# Meeting Acid and Grease on One Face: A Nanobody Against a HicB-like Antitoxin

The target is a HicB-like antitoxin domain from Bacteria. Its chosen site poses a mixed chemical problem: carboxylates sit close to exposed aliphatic and aromatic side chains, and a glycine-rich loop carrying arginines runs along one edge. A binder must answer charge with charge, cover the greasy surface and tolerate a potentially mobile rim, all within one small footprint.

The binder is a nanobody, a single antibody domain that makes contact mainly through three loops, CDR1, CDR2 and CDR3. Nothing here was tested at the bench: the structures and the effects on binding are all a model's predictions.

Target sequence: MKTVDAVADEIRFTTEWGGLIRYVFIPDPFVSEDVGHRVTRDEAISYVRENLERYRSEARAQHGDDSREKIVILARPSGEGGRSRLED

Starting nanobody: QVQLVESGGGLVQAEGSLRLSCLVSGDISSLYILGWYRQAPGKQREFVARIYSNGYIYYADSVRGRFTISKDNSKKTLYLQMGSLQPEDTAVYYCRLGDFDDYWGQGTQVTVSS

The predicted pose of the binder on its target:
């Protein structure tokens, strides 16, 4: 079932590529970033639902068809947080 | 079954420091989404800090610069180093793990006195 929902404070959807059903998580700021302003949880769900193929394609491109990971976290430079979060 | 057990809470003076730990145990394949949340008396549970398996880290604005989240994948342990603590940080702190399911610990009390 391909649904878009919120888990805690992340937006999640289920999709398929490379022969696997995958759970894609969209970190907090990315939907507001795409919309251009802050959004409510319900607005974020609706936006992702309306733009699902775009998010799916972005995640697929980052992760690849051969990956066996069923949980996928969308990555963007804006997702790298504040100063103290970069401890590597 | 998956269990999350917080530890390290207690009473501390303002401007003090504490380090919270969360041990993740049970049948889990990976530590995809780990986070700390807190709930003060009479308030809703609020986000504090989160670390994703891809390395991204987020902090709530109220703790940015004072708290540091980290993890040790080999020990399946999540940490929260809390510095410059203020009375407003008083709360029960909860550990969270996001996988296929969403798991929460029982919480550990942090009390910051003036």
């Amino acid at each position: 079932m391909k649904t878009v929902d919120a888990v805690a404070d992340e937006i999640r959807f289920t999709t398929e590529w490379g022969g696997l059903i995958r759970y894609v998580f969209i970190p907090d700021p990315f939907v507001s970033e795409d919309v251009g302003h802050r959004v409510t949880r319900d607005e974020a769900i609706s936006y992702v639902r309306e733009n699902l193929e775009r998010y799916r394609s972005e995640a697929r491109a980052q992760h690849g068809d051969d990956s066996r990971e069923k949980i996928v976290i969308l990555a963007r430079p804006s997702g790298e947080g504040g100063r103290s979060r970069l401890e590597d | 079954q998956v269990q999350l057990v917080e530890s390290g809470g207690g009473l501390v003076q303002a401007e003090g420091s504490l380090r919270l730990s969360c041990l993740v145990s049970g049948d889990i394949s990976s530590l995809y989404i780990l986070g700390w949340y807190r709930q003060a008396p009479g308030k809703q549970r609020e986000f504090v800090a989160r670390i994703y398996s891809n390395g991204y880290i987020y902090y709530a604005d109220s703790v940015r610069g004072r708290f540091t989240i980290s993890k040790d994948n080999s020990k399946k342990t999540l940490y929260l180093q809390m510095g410059s603590l203020q009375p407003e940080d008083t709360a029960v702190y909860y550990c969270r793990l996001g996988d296929f399911d969403d798991y929460w610990g029982q919480g550990t009390q942090v009390t910051v006195s003036s």

Numbering simply counts along each chain, so it will not match standard antibody schemes. Each trial altered the incumbent, the best design so far, and a change was kept only if the result outranked it.

## The acidic strand: Glu10 and its neighbours

Trial 1 was p.Tyr32Met/p.Arg96Tyr. In CDR1, Tyr32 hydrogen-bonded to the target's Glu69 and lay against its Ile71. In CDR3, Arg96 rested on Ala8 and formed a salt bridge with Glu10. The pair was predicted to weaken binding greatly, and the incumbent stayed. The model found no reliable placement for the variant, so its new contacts cannot be read. Losing the positive charge opposite Glu10 may have contributed, but the two changes were not separated.

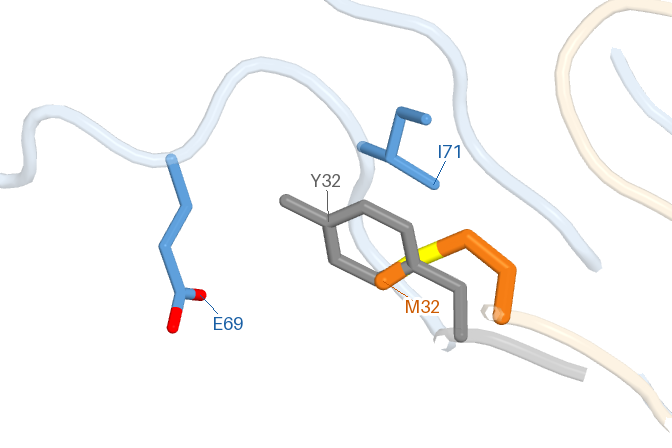
p.Tyr32Met, with the old side chain in gray, the new one in orange and the target's Glu69 and Ile71 in blue. Here and below, any dashes link polar atoms that lie close in one sampled model; the text goes by what most predictions agree on, which may be fewer bonds.

Trial 2 was p.Arg50Lys, at the base of CDR2. Arg50 lay along the target's Glu10 and made salt bridges with Glu10 and Asp28. The change was predicted to improve binding, so Lys50 was carried forward. It bridged to Asp9 as well as Glu10 and Asp28. Both residues are positively charged; the smaller lysine perhaps suited this acidic cluster better.

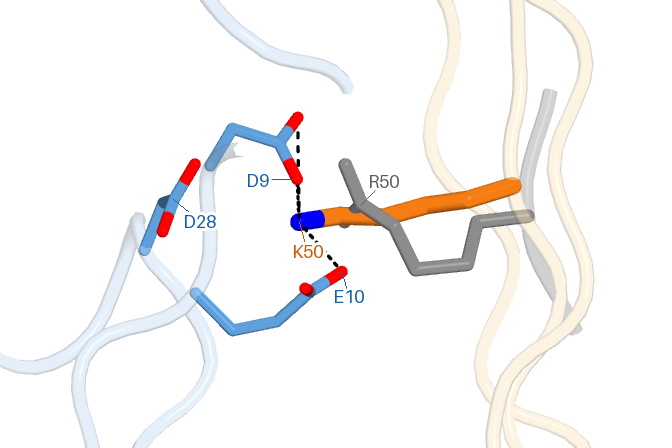
p.Arg50Lys beside the target's Asp9, Glu10 and Asp28.

## The CDR2 ridge: prolines, Ile73 and the glycine-rich loop

Trial 3 was p.Ile57Tyr. Ile57 grazed the target's Gly82 and Arg83. Predicted affinity fell, and isoleucine was retained. Tyr57 covered Ser84 and Arg85, while elsewhere Tyr52 gained a hydrogen bond to Glu10 and Arg96 a salt bridge with Asp9. Against that, Lys50 lost its bridge to Asp28, and Tyr56 came away from Gly79 and Glu80. The bulkier ring may have bought its own contacts at its neighbours' expense.

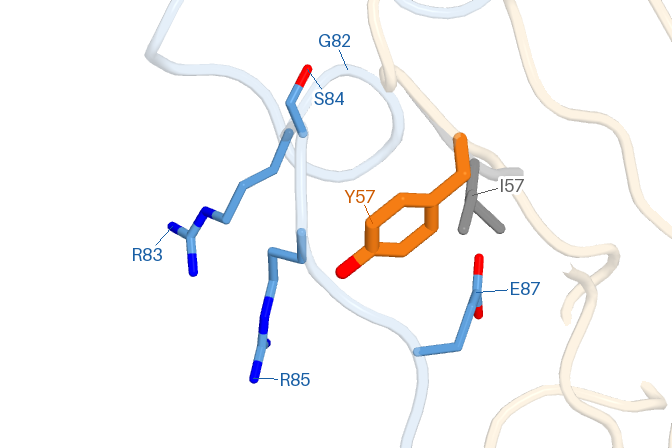
p.Ile57Tyr near the target's Gly82, Arg83, Ser84, Arg85 and Glu87.

Trial 4 was p.Asn54Trp. Asn54 brushed against the target's Ile73, Leu74 and Ala75. Computed binding went down sharply, leaving the incumbent in place. No trustworthy pose emerged, so there are no new contacts to interpret. Tryptophan's much greater bulk may have been hard to accommodate here.

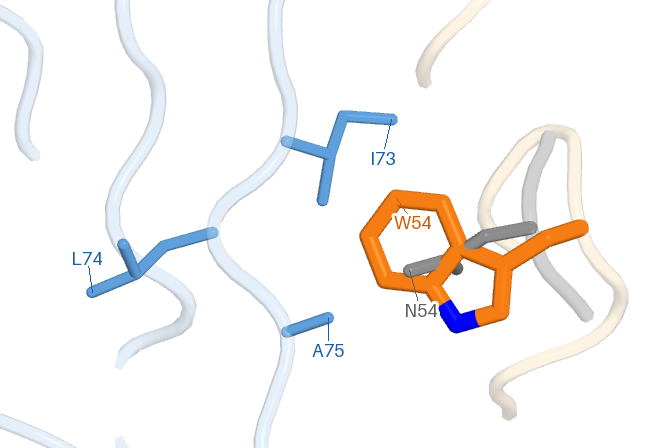
p.Asn54Trp, with the variant laid onto the earlier design's pose, near the target's Ile73, Leu74 and Ala75.

Trial 5 was p.Tyr59Trp/p.Arg96Gln. Tyr59 lightly touched the target's Gly82 and Ser84. Arg96 lay on Ala8, bridged to Glu10 and hydrogen-bonded to the backbone of Val7. The double variant was inferior by the score and was dropped. Trp59 made slight contact with Arg83; Gln96 kept Ala8 but lost both polar links. Lys50 gained a hydrogen bond to Ala8's backbone and contact with Glu10, and Tyr52 a hydrogen bond to Glu10, but Lys50 lost its bridges to Asp9 and Asp28, and Tyr56 lost Glu80. Neutral glutamine cannot replace arginine's charge, a plausible part of the loss, though Trp59 may share it.

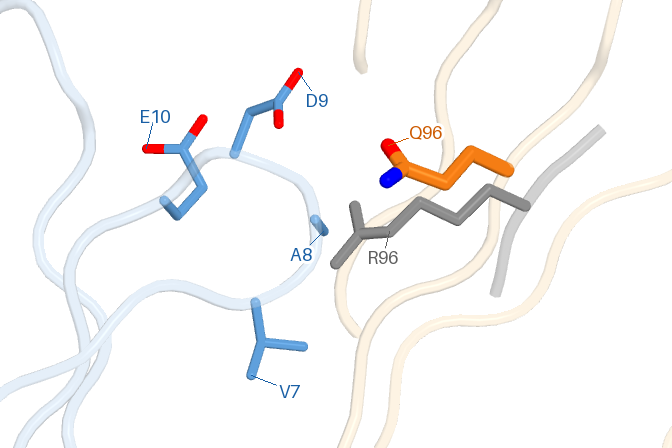
p.Arg96Gln beside the target's Val7, Ala8, Asp9 and Glu10.

Trial 6 was p.Tyr58Asn. Tyr58 covered two target prolines, Pro27 and Pro29. The change was predicted to impair binding, so tyrosine remained. Asn58 skimmed Asp28 and Pro29, Tyr56 lost Ala75, and the backbone of Phe100 lost a hydrogen bond to Arg12. A small polar side chain probably makes a poor substitute for an aromatic ring against proline.

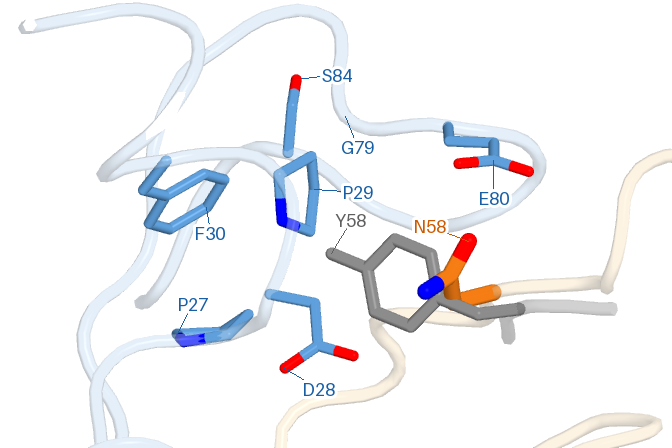
p.Tyr58Asn near the target's Pro27, Asp28, Pro29, Phe30, Gly79, Glu80 and Ser84.

Trial 7 returned to Ile57, still grazing the target's Gly82 and Arg83, with p.Ile57Ser. It was predicted to weaken binding, and the incumbent stood. Ser57 held no lasting contact with the target. Tyr56 lost Gly79 and Glu80, and Phe100's backbone lost its hydrogen bond to Arg12. Serine offers less hydrophobic surface, which may have mattered.

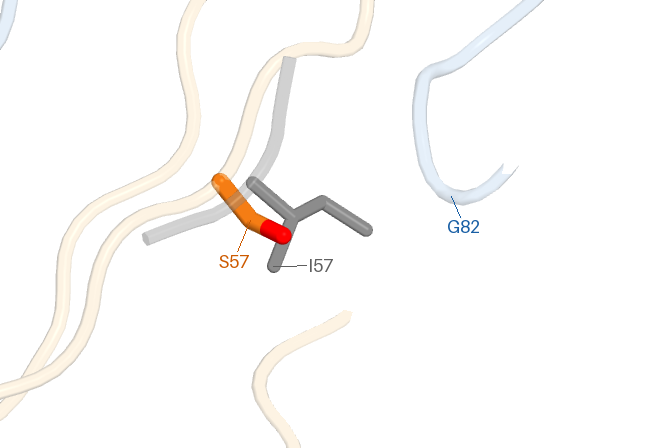
p.Ile57Ser near the target's Gly82.

Trial 8 was p.Ile57Asn, replacing the same lightly touching isoleucine. Predicted affinity dropped again, and Asn57 was not kept. Its backbone hydrogen-bonded to the backbone of the target's Gly82, and the binder's Asn54 gained contact with Ile73, while Phe100's backbone again lost Arg12. These contacts do not clearly account for the decline; the loss of a hydrophobic side chain is one possibility.

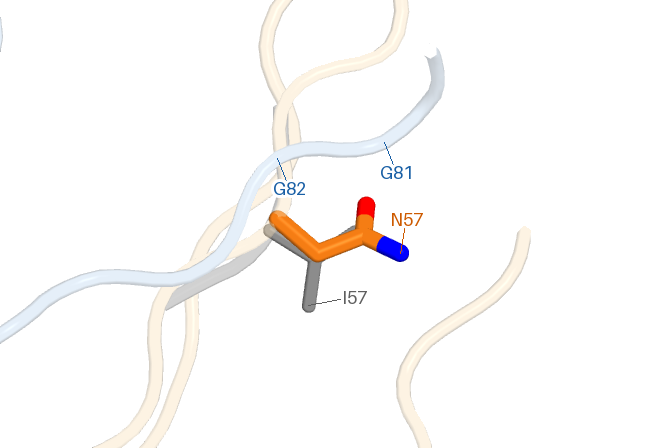
p.Ile57Asn beside the target's Gly81 and Gly82.

Trial 9 was p.Ile57Ala, which trimmed that side chain to a methyl group. Computed binding fell steeply, and isoleucine stayed. Ala57 made the same backbone link to the target's Gly82. Asn54 gained Ile73, Asp61 a salt bridge with Arg83, and Arg64 contact with Arg83; Lys50 lost its bridge to Asp9. The gains make so large a drop hard to explain, although alanine does give up hydrophobic bulk.

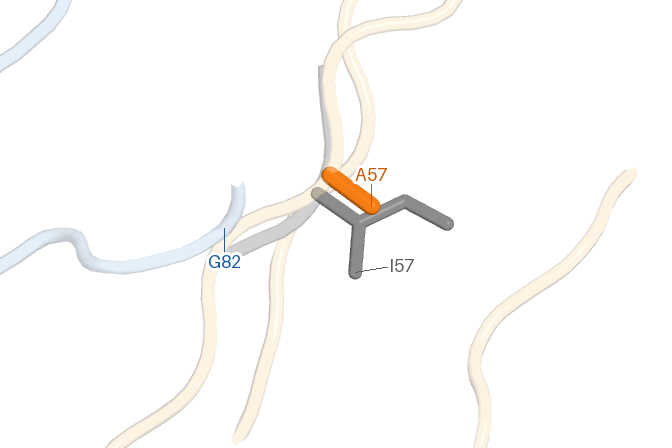
p.Ile57Ala near the target's Gly82.

## CDR1 along the Ile71 strand

Trial 10 was p.Leu31Asn. Leu31 had no stable contact with the target. The variant was superior by the score, and Asn31 joined Lys50 in the new incumbent. Asn31 hydrogen-bonded to the backbone of the target's Ile71 and lay against Ile71 and Ile73. Tyr37 gained Ala8, Phe47 gained Asp9 and Tyr58 gained Asp28, while Tyr32 lost Ile71, Tyr52 lost Glu10 and Tyr56 lost Phe30. The likely benefit is a polar group able to pair with exposed strand backbone.

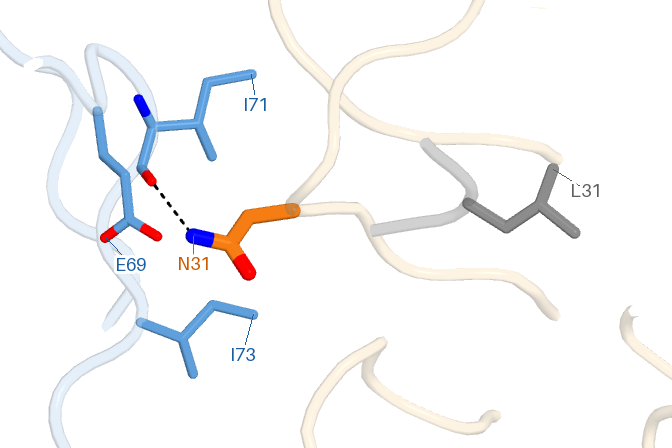
p.Leu31Asn, with the old binder laid onto the new pose, beside the target's Glu69, Ile71 and Ile73.

Trial 11 was p.Ser29Tyr. Ser29 just reached the target's Ile71. Predicted affinity was essentially unchanged, so serine was kept. Tyr29 did settle against Ile71, and Tyr52 gained a hydrogen bond to Asp28. However, Tyr37 lost its hydrogen bond and contact with Asp9, and Lys50 lost its salt bridge there. Those losses may have offset the added aromatic surface.

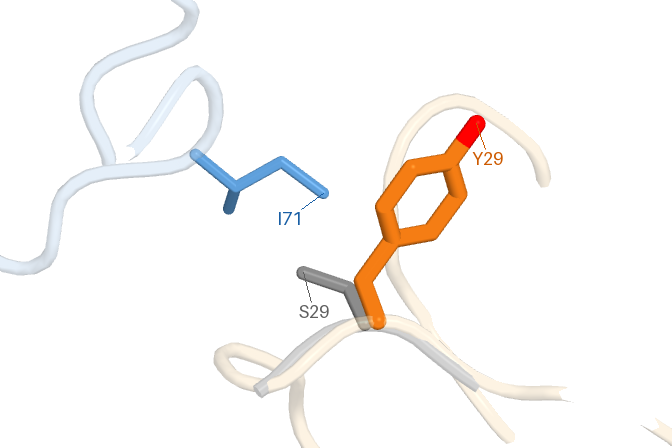
p.Ser29Tyr against the target's Ile71.

## The centre, where the three loops converge

Trial 12 was p.Tyr52Asp/p.Asp99Ser. In CDR2, Tyr52 lay over the target's Pro27 and Ile73; in CDR3, Asp99 grazed Arg12, Phe25 and Ile71. The pair was predicted to impair binding severely and was discarded. With no dependable pose, its contacts are unknown. Putting a negative charge near Glu10 and Asp28 would be expected to cause repulsion, but the contribution of Ser99 was not isolated.

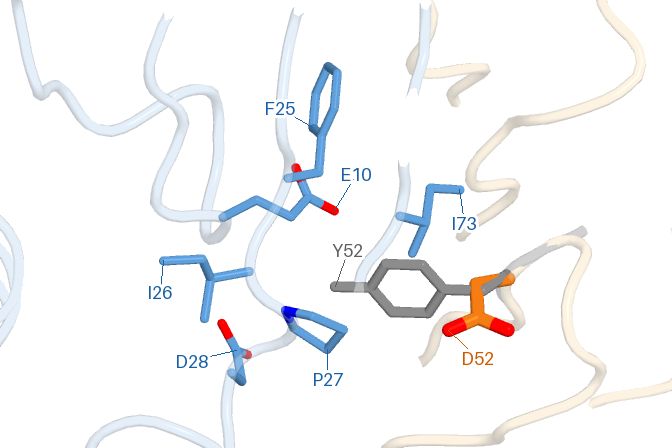
p.Tyr52Asp near the target's Glu10, Phe25, Ile26, Pro27, Asp28 and Ile73.

Trial 13 was p.Ile33Ser/p.Lys50Arg. Ile33 sat against the target's Glu10 and Phe25, and Lys50 bridged to Asp9, Glu10 and Asp28. Computed binding went down, and both original residues stayed. Ser33 hydrogen-bonded to Glu10. Arg50 contacted Glu10, hydrogen-bonded to Ala8's backbone and bridged to Asp28 alone. Asn31 gained a hydrogen bond to Glu69, Tyr37 one to Ala8's backbone and Tyr52 one to Glu10, while Tyr37 and Phe47 lost Asp9. Less hydrophobic cover at Phe25 may have contributed, but the paired changes prevent a firm assignment.

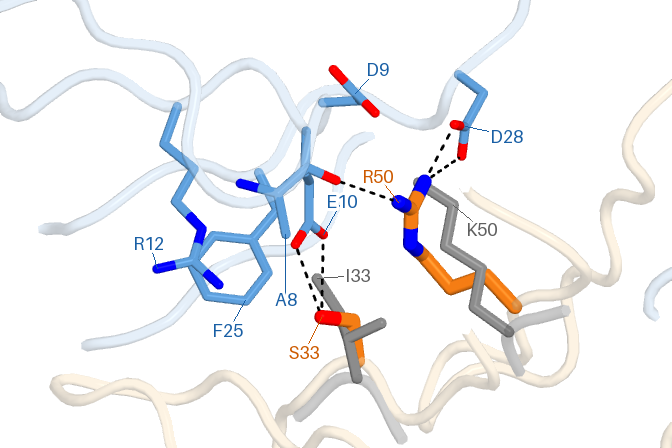
p.Ile33Ser/p.Lys50Arg near the target's Ala8, Asp9, Glu10, Arg12, Phe25 and Asp28.

## The CDR3 tip

Trial 14 was p.Gly98Leu. Gly98 made no stable contact with the target. The score barely distinguished the variant from the incumbent, and glycine was retained. Leu98 touched Val7, Glu10 and Phe25. Lys50 gained contact with Glu10, Tyr52 a hydrogen bond to Glu10 and Arg96 a bridge to Asp9; Tyr37 lost Ala8, Phe47 lost Asp9 and Lys50 lost its bridge to Asp9. New hydrophobic contact may have been balanced by these rearrangements.

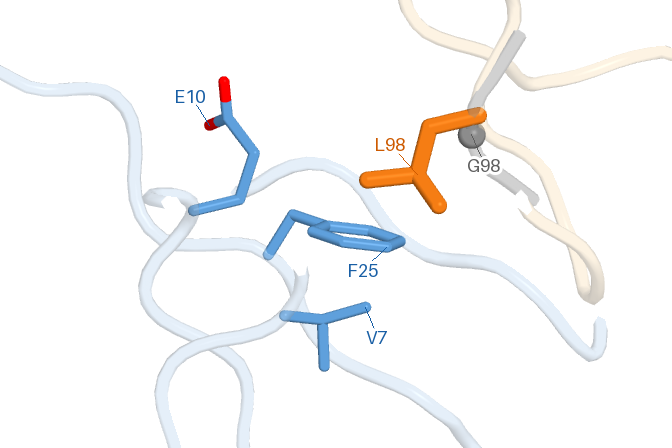
p.Gly98Leu, in the incumbent of that trial, beside the target's Val7, Glu10 and Phe25.

Trial 15 was p.Phe100Leu. Phe100 covered the target's Tyr23, Lys70 and Ile71. The change was predicted to weaken binding, so phenylalanine stayed. Leu100 kept Tyr23 and Ile71 but lost Lys70. Tyr52 gained a hydrogen bond to Asp28 and Tyr56 regained Phe30, whereas Tyr56 lost Glu80 and Tyr58 its hydrogen bond to Gly79's backbone. Losing the aromatic ring is a reasonable suspect.

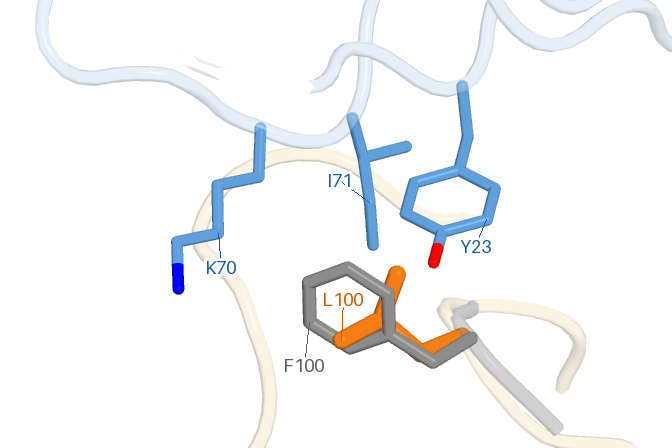
p.Phe100Leu beside the target's Tyr23, Lys70 and Ile71.

Trial 16 was p.Asp99Tyr/p.Asp101Ser. Asp99 skimmed the target's Arg12, Phe25 and Ile71, while Asp101 had no lasting contact. Predicted affinity rose, and both changes entered the incumbent alongside Asn31 and Lys50. Tyr99 lay on Ile71; Ser101 still made no stable contact. Ser30 gained contact with Ile71 and a hydrogen bond to its backbone, and Tyr52 gained Glu10, while Tyr37 lost Ala8, Lys50 its bridge to Asp9 and Tyr58 its contact with Asp28. An aromatic ring suits Ile71 better than a carboxylate does, a likely factor, though Ser101's share is unknown.

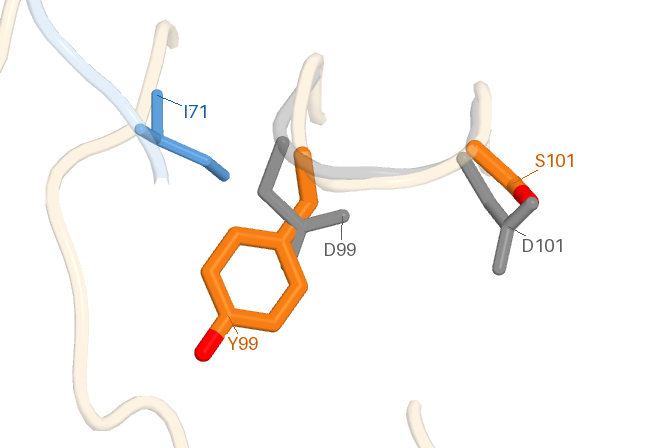
p.Asp99Tyr/p.Asp101Ser near the target's Ile71.

Trial 17 repeated p.Gly98Leu in this new setting, where Gly98 again had no stable contact with the target. This time the change was predicted to weaken binding greatly, and it was rejected. Leu98 still met Val7, Glu10 and Phe25, and Tyr52 gained a hydrogen bond to Glu10. But Ser30 lost both its links to Ile71, and Asn31 lost Ile73. The added bulk may have disturbed how CDR1 settled in this incumbent.

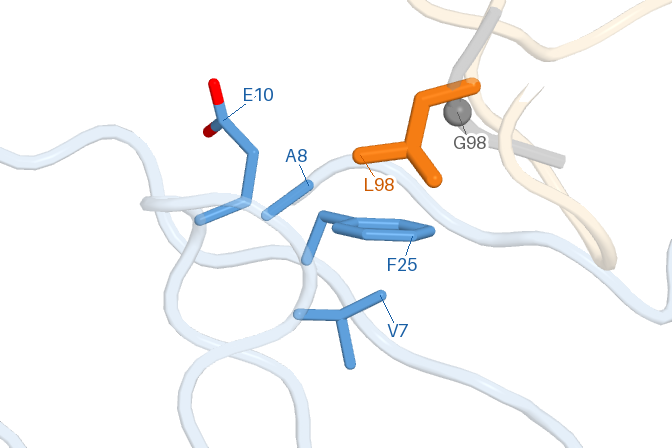
p.Gly98Leu, in the incumbent carrying Tyr99 and Ser101, near the target's Val7, Ala8, Glu10 and Phe25.

Trial 18 was p.Phe100Trp, at the residue covering the target's Tyr23, Lys70 and Ile71. The variant was far inferior by the score, and Phe100 remained. Trp100 kept all three contacts and added a hydrogen bond from its backbone to Arg12. Ser30 lost its hydrogen bond to Ile71's backbone, Asn54 lost Ile73 and Tyr56 lost Gly79. The local contacts do not explain the fall; the larger ring may have displaced its surroundings.

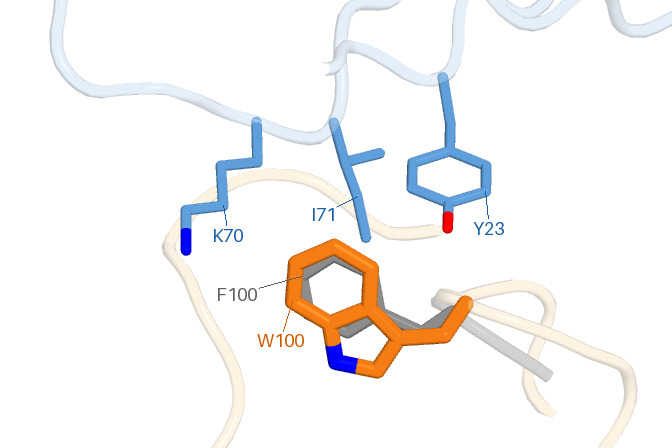
p.Phe100Trp beside the target's Tyr23, Lys70 and Ile71.

## The finished interface

The overall best was therefore the incumbent from trial 16, carrying p.Leu31Asn/p.Arg50Lys/p.Asp99Tyr/p.Asp101Ser. Its computed binding was far better than the starting design's, and its interface was predicted with confidence.

Final nanobody: QVQLVESGGGLVQAEGSLRLSCLVSGDISSNYILGWYRQAPGKQREFVAKIYSNGYIYYADSVRGRFTISKDNSKKTLYLQMGSLQPEDTAVYYCRLGYFSDYWGQGTQVTVSS

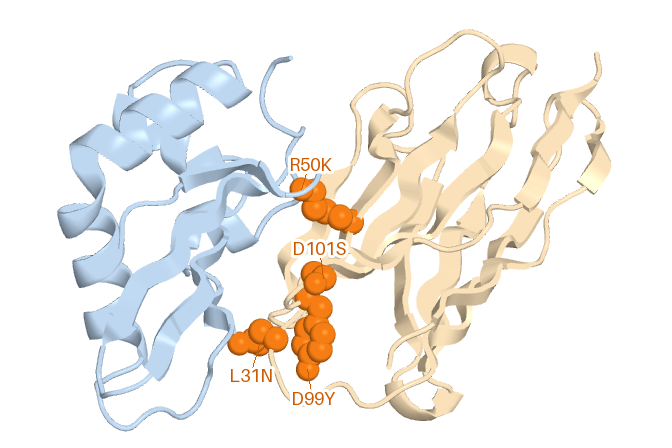
The whole final complex, with the target in pale blue, the binder in pale orange and the side chains that differ from the start as orange spheres.

## What this target wants from a binder

The predictions favor positive charge facing the acidic strand. Lys50 outranked arginine when tested alone, and both paired trials that removed Arg96's charge fared worse, though neither isolated that loss. A new acid at position 52 looks risky, again from a paired trial.

Along the Ile71 strand, they favor a small polar residue at 31, able to reach the backbone, and phenylalanine at 100, where both leucine and tryptophan lost ground. Tyrosine at 99 is promising, but it arrived together with Ser101. Ile33 appears worth keeping, with similar doubt.

On the CDR2 ridge, Tyr58 suits the prolines better than asparagine, and Asn54 is preferable to tryptophan. Isoleucine at 57 outranked tyrosine, serine, asparagine and alanine, more consistently than its light contacts would suggest. Added bulk deserves caution: Tyr29 brought no clear gain, and Leu98 went from neutral to strongly unfavorable once its surroundings changed. A new contact is worth having only if the neighbouring ones survive it.